# Mutating a helical minibinder against a Microcystis PEP-CTERM protein

The surface covered by this binder was made mostly of β-strands, with methionines and a tyrosine set among serines, threonines and an aspartate. It belongs to a PEP-CTERM sorting domain-containing protein from Microcystis, and the sequence used may represent just one domain. All structures and binding outcomes here were predicted computationally, and none was measured in an assay.

Target sequence: MITNISRQLTTGALAIAGTVAALSFAGAAQAATILSGTLALTGTAQIDSWGTPNPMLKPLNVTAINGATGQFTGVTTSNVTTPASFALIGTGSGMMSMFTAPSSLANFIQITVNQAYPIGPGPGIVIGNITSTMAYGTFMTGIGGSTTTYMVTGDMTFDEPNGYPDLFGTFSIGFTRSVTGGQVSQSYNLSLQKSGLTVNVPEPSAILGIFAVAGVGFFLRRKS

The 63-residue starting binder: SLREEKKAFAREIYLKNRDLFSRRLKNPEGRAHAEQILAQFFQNLGFTDPEEIKALVQEVIAL

Predicted complex (target, then binder):
Amino acid sequence: MITNISRQLTTGALAIAGTVAALSFAGAAQAATILSGTLALTGTAQIDSWGTPNPMLKPLNVTAINGATGQFTGVTTSNVTTPASFALIGTGSGMMSMFTAPSSLANFIQITVNQAYPIGPGPGIVIGNITSTMAYGTFMTGIGGSTTTYMVTGDMTFDEPNGYPDLFGTFSIGFTRSVTGGQVSQSYNLSLQKSGLTVNVPEPSAILGIFAVAGVGFFLRRKS
Amino acid sequence: SLREEKKAFAREIYLKNRDLFSRRLKNPEGRAHAEQILAQFFQNLGFTDPEEIKALVQEVIAL
């Protein structure tokens, strides 16, 4: 009976020990980036005073997650608060207009993430704050309709949960009012890009290999 | 022409916000997002050819 357990454990431990020696090179390159990610989402909007120097751009909900990577993997519409509104100030109303948006907005968006952090509890809330903005609007007409857009883009800081430092990123949010055949549609698209944090992370296989070799050796001594 | 007015507007927007774009262009992740924003900008102005938009974005970034 010792041959069944010792055979399988000894074979596995020796393979892991060999793998540990081969992975020493990989361990030296163990800088990893965590907490980075991108998020793209859409929702319906209300655009007040469109076509004037002072439009108000109001996200109303989040109806879809169009893409999510890194820290934001698995984020759903129920994990994200509706983004804050923008009051624009400008001087023009033609086809191409510059606007001033608020230069900062705290708590612009909150995102409940499902990724475990290396240290601390599981999912947490990432708070996105706007720290710089630029804005413009366009108005295009064609046969059977028109399209008004307002774009706001800028820099962000992200408050991380569980004692991690604030991180940085960028956003772009576009509001579209379309009129086609007398029907009005108002929506927005938001894109976020967040930088990550560089950490040193031990290779899991190297850690498991060390424990497996120690464990098999311990079991062999006990059984003999 | 209208097309040249659209390009001039894009350049004006970029130059007035050069500090914001300069910070983004310093690293590959920020650059990629800035290029997407500028591409969307030309699309919103009615440009449709992806290769032309790509060239226009690089022209603006080179300012």

Each round was built on and compared with the best design so far, called the reference.

## Round 1: R23M+I37M

Per the model, binding after R23M+I37M moved downward, so the start remained the reference. The binder's Arg23, in helix 1, had formed a salt bridge with target Asp155, and its Ile37, in helix 2, had rested on target Thr153 and Ser172. The variant could not be placed reliably. Removing the charge was a plausible cause, though the more flexible side chain at 37 may also have mattered.

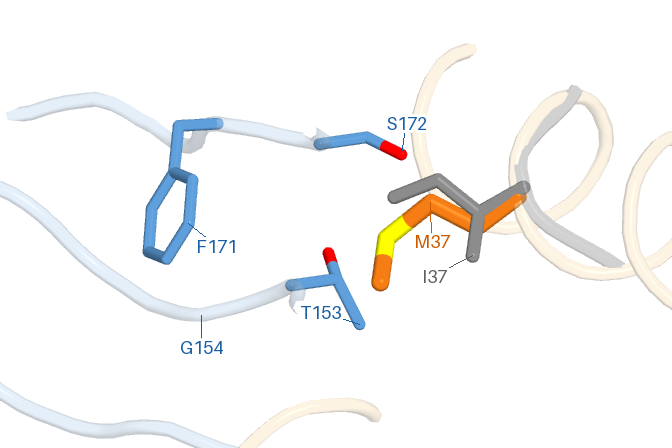
I37M overlaid on the reference pose near target Thr153 and Ser172, with the old side chain gray, the new one orange and target residues blue. In every panel, a dashed line is a polar contact in that particular model; the discussion ignores those that don't recur across predictions.

## Round 2: I13F+N27T

With I13F+N27T, predicted binding was greatly improved, and both mutations were carried forward. Binder Phe13, in helix 1, met the same target residues as the isoleucine had: Met98, Met134 and Tyr136. Its larger ring probably filled that hydrophobic patch better, since aromatics pack well against methionine. Binder loop position 27 made no lasting contact before or after, which pointed to Phe13 without isolating it.

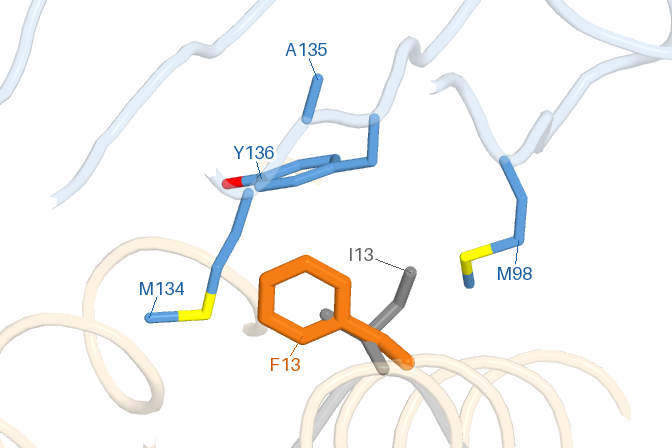
I13F beside target Met98, Met134 and Tyr136.

## Round 3: E5D+F9I+F21A

Taken together, E5D+F9I+F21A appeared to strongly disfavor modelled binding, and the set was dropped. In binder helix 1, Phe9 had spanned target Met96, Ser97 and Met98, whereas isoleucine reached only Met96. Binder Ala21 lost the ring's contact with target Met134, and binder Asp5 lost a glancing touch on target Met96. The pose shifted, perhaps because the rings had been holding the helix in place.

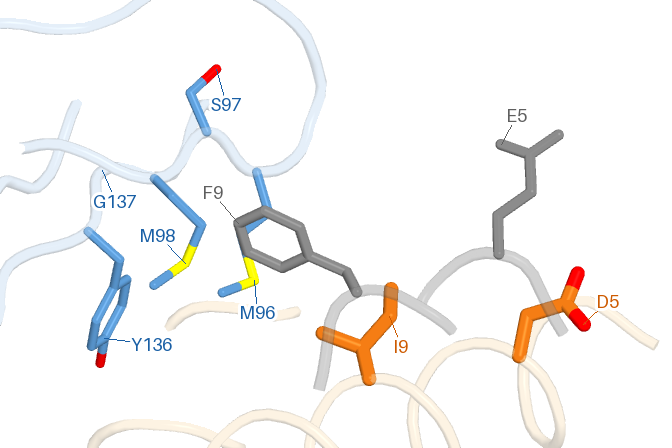
F9I and E5D near target Met96, Ser97 and Met98.

## Round 4: F13S+L20V

After F13S+L20V, expected affinity decreased sharply, and the reference stood. Binder Phe13 had occupied the hydrophobic patch, while Leu20, on the same helix, had lain against target Ser132 and Met134. No dependable pose emerged. A small polar serine and a shorter valine probably left too much of that surface uncovered.

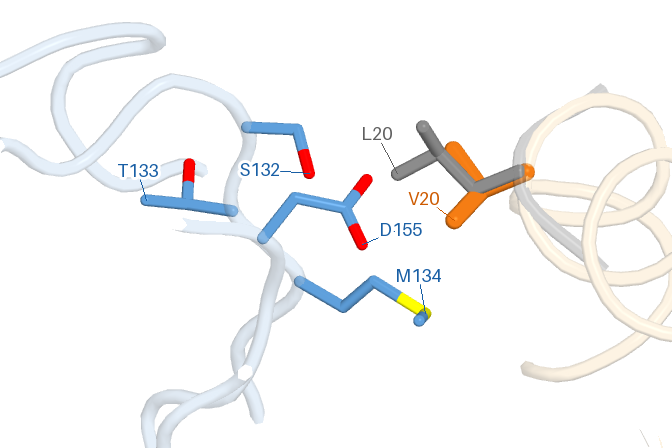
L20V overlaid on the reference pose near target Ser132, Thr133 and Met134.

## Round 5: F13L+F21V

The model put binding after F13L+F21V far below the reference, so neither was kept. Binder Leu13 still touched target Met98, Met134 and Tyr136, but binder Val21 fell short of Met134. Hydrophobicity alone seemed insufficient, although the cost could not be divided between the lost rings.

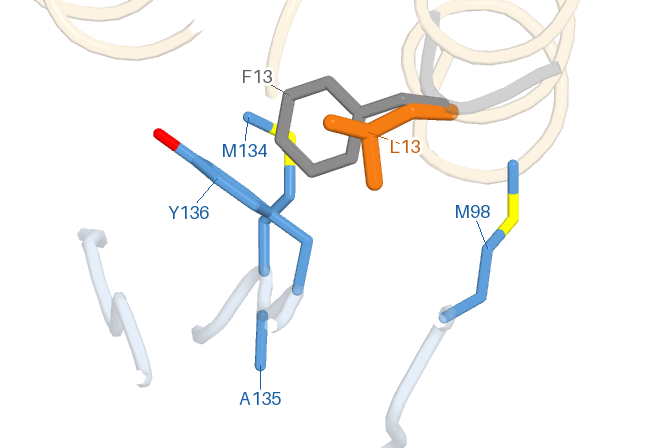
F13L against target Met98, Met134 and Tyr136.

## Round 6: F9W+K16N+L20Q

With F9W+K16N+L20Q, binding was predicted to improve, and this variant became the reference. Binder Gln20 kept the contact with target Met134 and added a hydrogen bond to the backbone of target Thr133, a plausible gain because an amide can satisfy exposed strand backbone. Binder Trp9 lay on target Met95 and Met96, leaving Ser97 and Met98. Binder Asn16 lost the lysine's hydrogen bond to target Thr100 and only grazed Met98. The net benefit did not mean that every mutation helped.

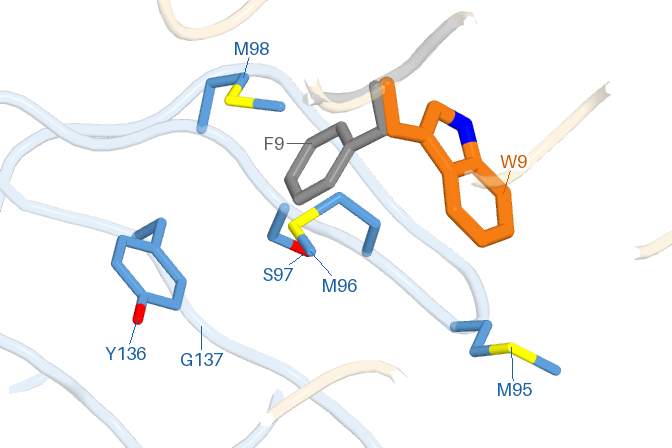
F9W near target Met95, Met96 and Met98.

## Round 7: E12H+Q20W+Q40Y

As a set, E12H+Q20W+Q40Y appeared highly unfavorable to computed binding and was discarded. Binder Glu12, in helix 1, had leaned on target Met98, and binder Gln40, in helix 2, on target Met151. The new pose was too uncertain to read. Bulky rings may have crowded these sites, and tryptophan removed the binder amide that had bonded to target Thr133.

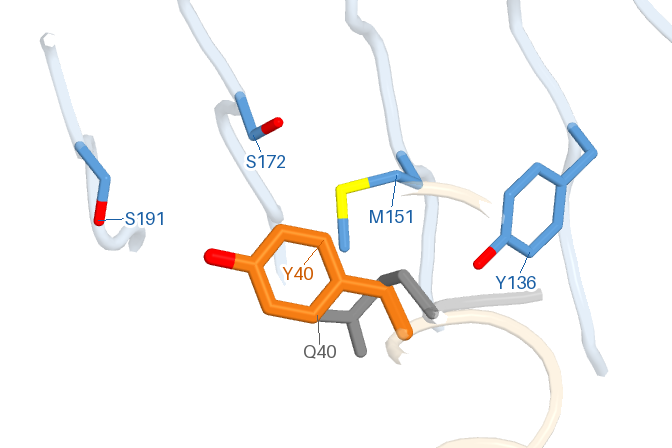
Q40Y near target Tyr136, Met151 and Ser172.

## Round 8: W9F+F41M

Following W9F+F41M, predicted affinity increased, and both mutations entered the reference. The restored binder Phe9 covered target Met96, Ser97, Met98 and Tyr136, where tryptophan had sat toward Met95. In binder helix 2, Phe41 had touched target Met96, Met98 and Tyr136. Methionine kept only Tyr136, but its backbone now hydrogen-bonded to that residue. The pair may have settled around the tyrosine more comfortably.

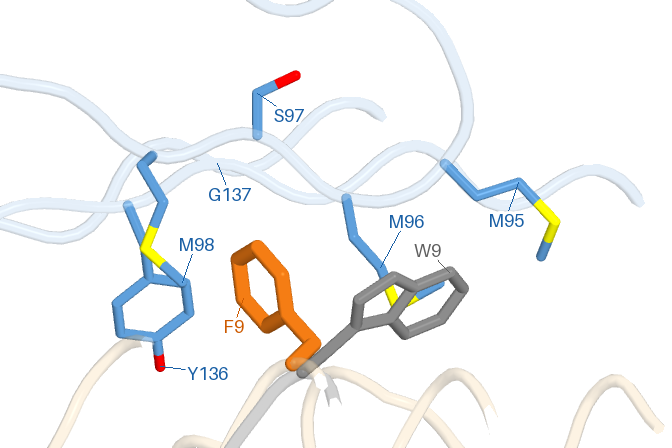
W9F among target Met95, Met96, Met98 and Tyr136.

## Round 9: Y14F+M41L

Per the model, Y14F+M41L moved binding neither clearly up nor down, and the reference was retained. Binder position 14, in helix 1, had no lasting target contact with either ring. Binder Leu41 reproduced methionine's packing and backbone hydrogen bond with target Tyr136, suggesting that either side chain could serve.

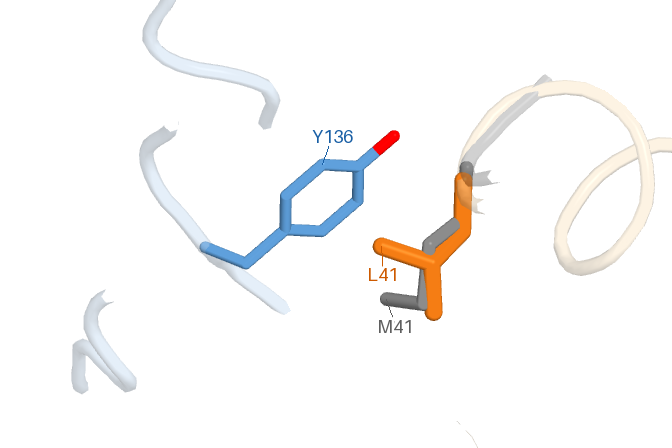
M41L beside target Tyr136.

## Round 10: K6Y+F21M+R24I

With K6Y+F21M+R24I, modelled binding was severely compromised, and nothing was carried forward. Along binder helix 1, Lys6 had lain on target Met96, Phe21 had touched target Met134, and Arg24 had formed a salt bridge with target Asp155. Without a trustworthy pose, the lost ring and lost charge pairing were only suspects.

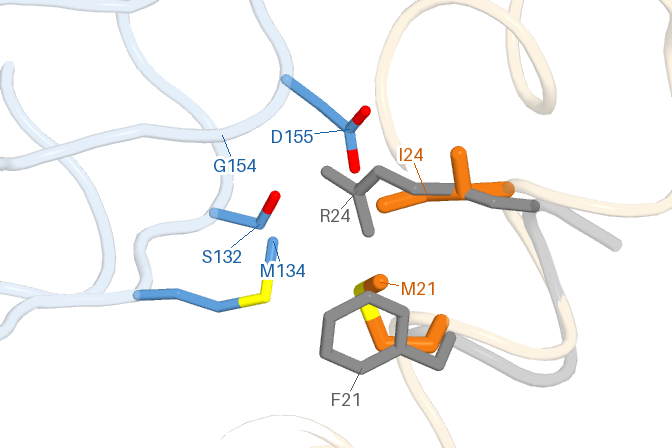
R24I and F21M near target Met134 and Asp155.

## Round 11: F13K+Q20V+R23K

In combination, F13K+Q20V+R23K appeared to weigh heavily against predicted binding, leaving the reference unchanged. The model found no convincing placement. Binder Lys13 would have put a charge among target Met98, Met134 and Tyr136, probably at a high cost. Binder Val20 could not replace glutamine's hydrogen bonds to target Ser132 and Thr133, while binder Lys23 at least kept the charge that had paired with target Asp155.

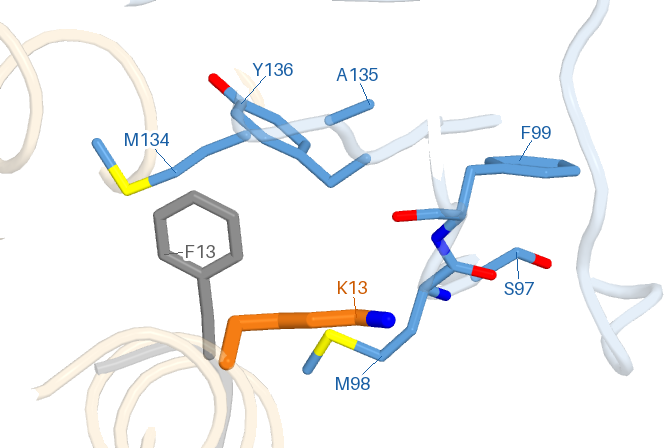
F13K overlaid on the reference pose among target Met98, Met134 and Tyr136.

## Round 12: E5M+R24Y

After E5M+R24Y, expected affinity roughly stayed put, as did the reference. Binder Met5 settled against target Met96, which glutamate had only brushed. Binder Tyr24 exchanged the salt bridge to target Asp155 for a hydrogen bond and packing, while binder Gln20 lost its bond to target Thr133. Gains and losses may have cancelled.

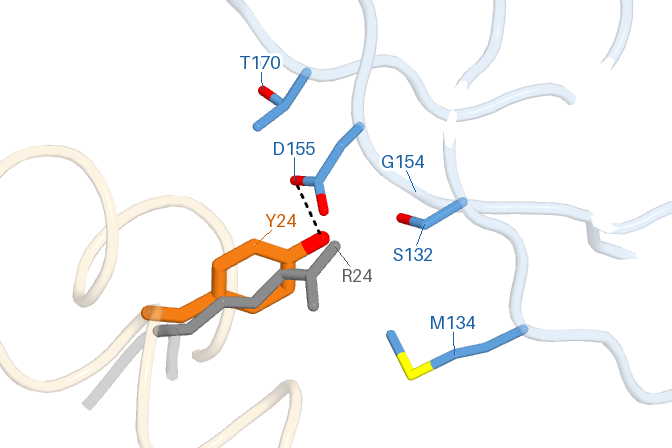
R24Y near target Ser132, Asp155 and Thr170.

## Round 13: F9I+E12L

Computed binding after F9I+E12L moved below the reference, and the pair was dropped. Binder Leu12 touched target Met98 as glutamate had. Binder Ile9 met target Met95 and Met96 but gave up Ser97, Met98 and Tyr136, making its shorter reach the likelier explanation.

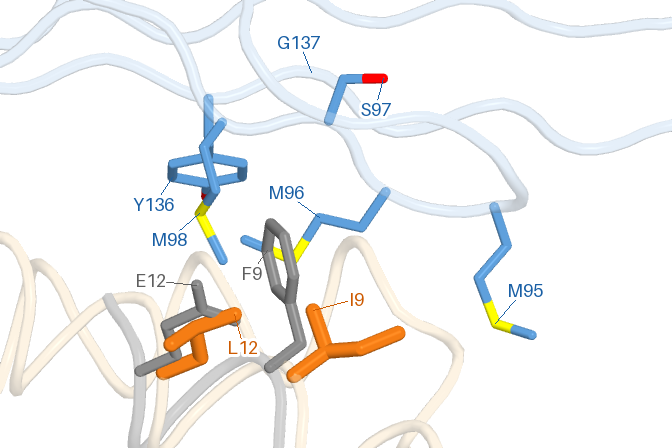
F9I and E12L near target Met96, Met98 and Tyr136.

## Round 14: F9I+R24Y

With F9I+R24Y, binding was predicted to be compromised, and the reference held. Binder Ile9 again reached only target Met95 and Met96, and binder Tyr24 again hydrogen-bonded to target Asp155 in place of the salt bridge. Since R24Y had been tolerated alongside E5M, suspicion fell mainly on F9I.

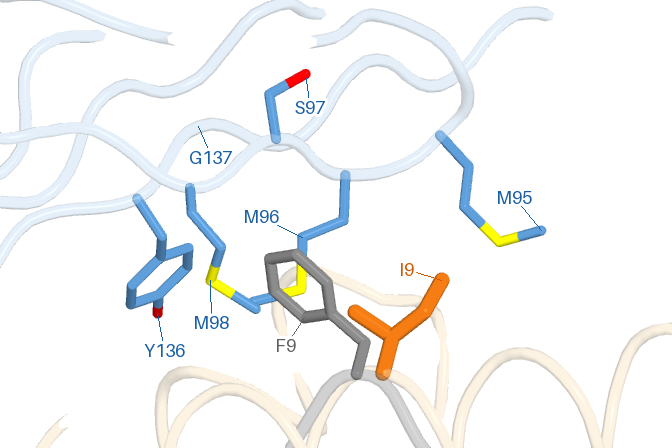
F9I beside target Met95, Met96 and Tyr136.

## Round 15: R24Y+M41P

Following R24Y+M41P, predicted affinity decreased steeply, and neither mutation was kept. Binder Tyr24 met target Asp155 as in the previous round. Binder Pro41 still touched target Tyr136 but lost the backbone hydrogen bond. Proline lacks an amide hydrogen and tends to bend helices, so it probably disturbed helix 2.

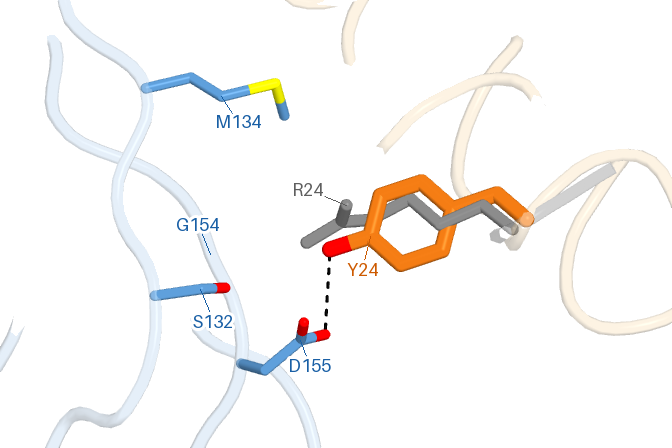
R24Y near target Met134, Gly154 and Asp155.

## What this target wants from a binder

The best design came from round 8 and was predicted to bind far better than the start. It carried I13F+K16N+L20Q+N27T+F41M.

Final sequence: SLREEKKAFAREFYLNNRDQFSRRLKTPEGRAHAEQILAQMFQNLGFTDPEEIKALVQEVIAL

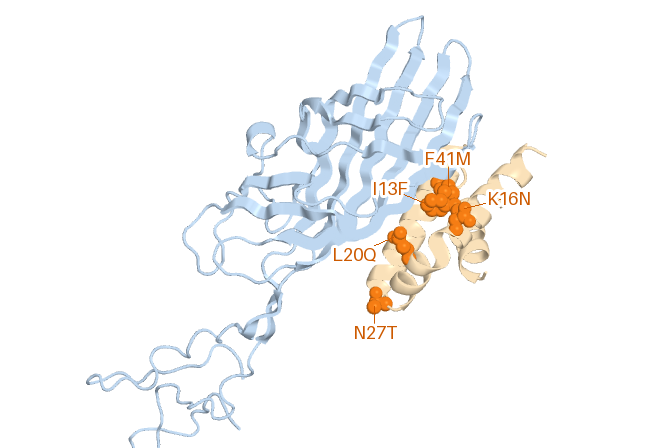
The final complex, with the target pale blue, the binder pale orange and side chains that differ from the start as orange spheres.

The predictions favored phenylalanines at binder positions 9, 13 and 21, together covering target Met96, Met98, Met134 and Tyr136. Beside that hydrophobic core, they favored binder Gln20 hydrogen-bonding to target Ser132 and the Thr133 backbone, and binder Arg23 and Arg24 pairing with target Asp155, though tyrosine seemed acceptable at 24. On binder helix 2, methionine or leucine at 41 suited target Tyr136, supported by binder Asn44 bonding to the same tyrosine and binder Ile37 resting on target Thr153.

The predictions disfavored variants that replaced the core rings with smaller or charged side chains, removed Arg23, put valine or tryptophan at binder position 20, or placed proline at 41. Because every round combined mutations, these preferences remained inferences, best supported where they recurred.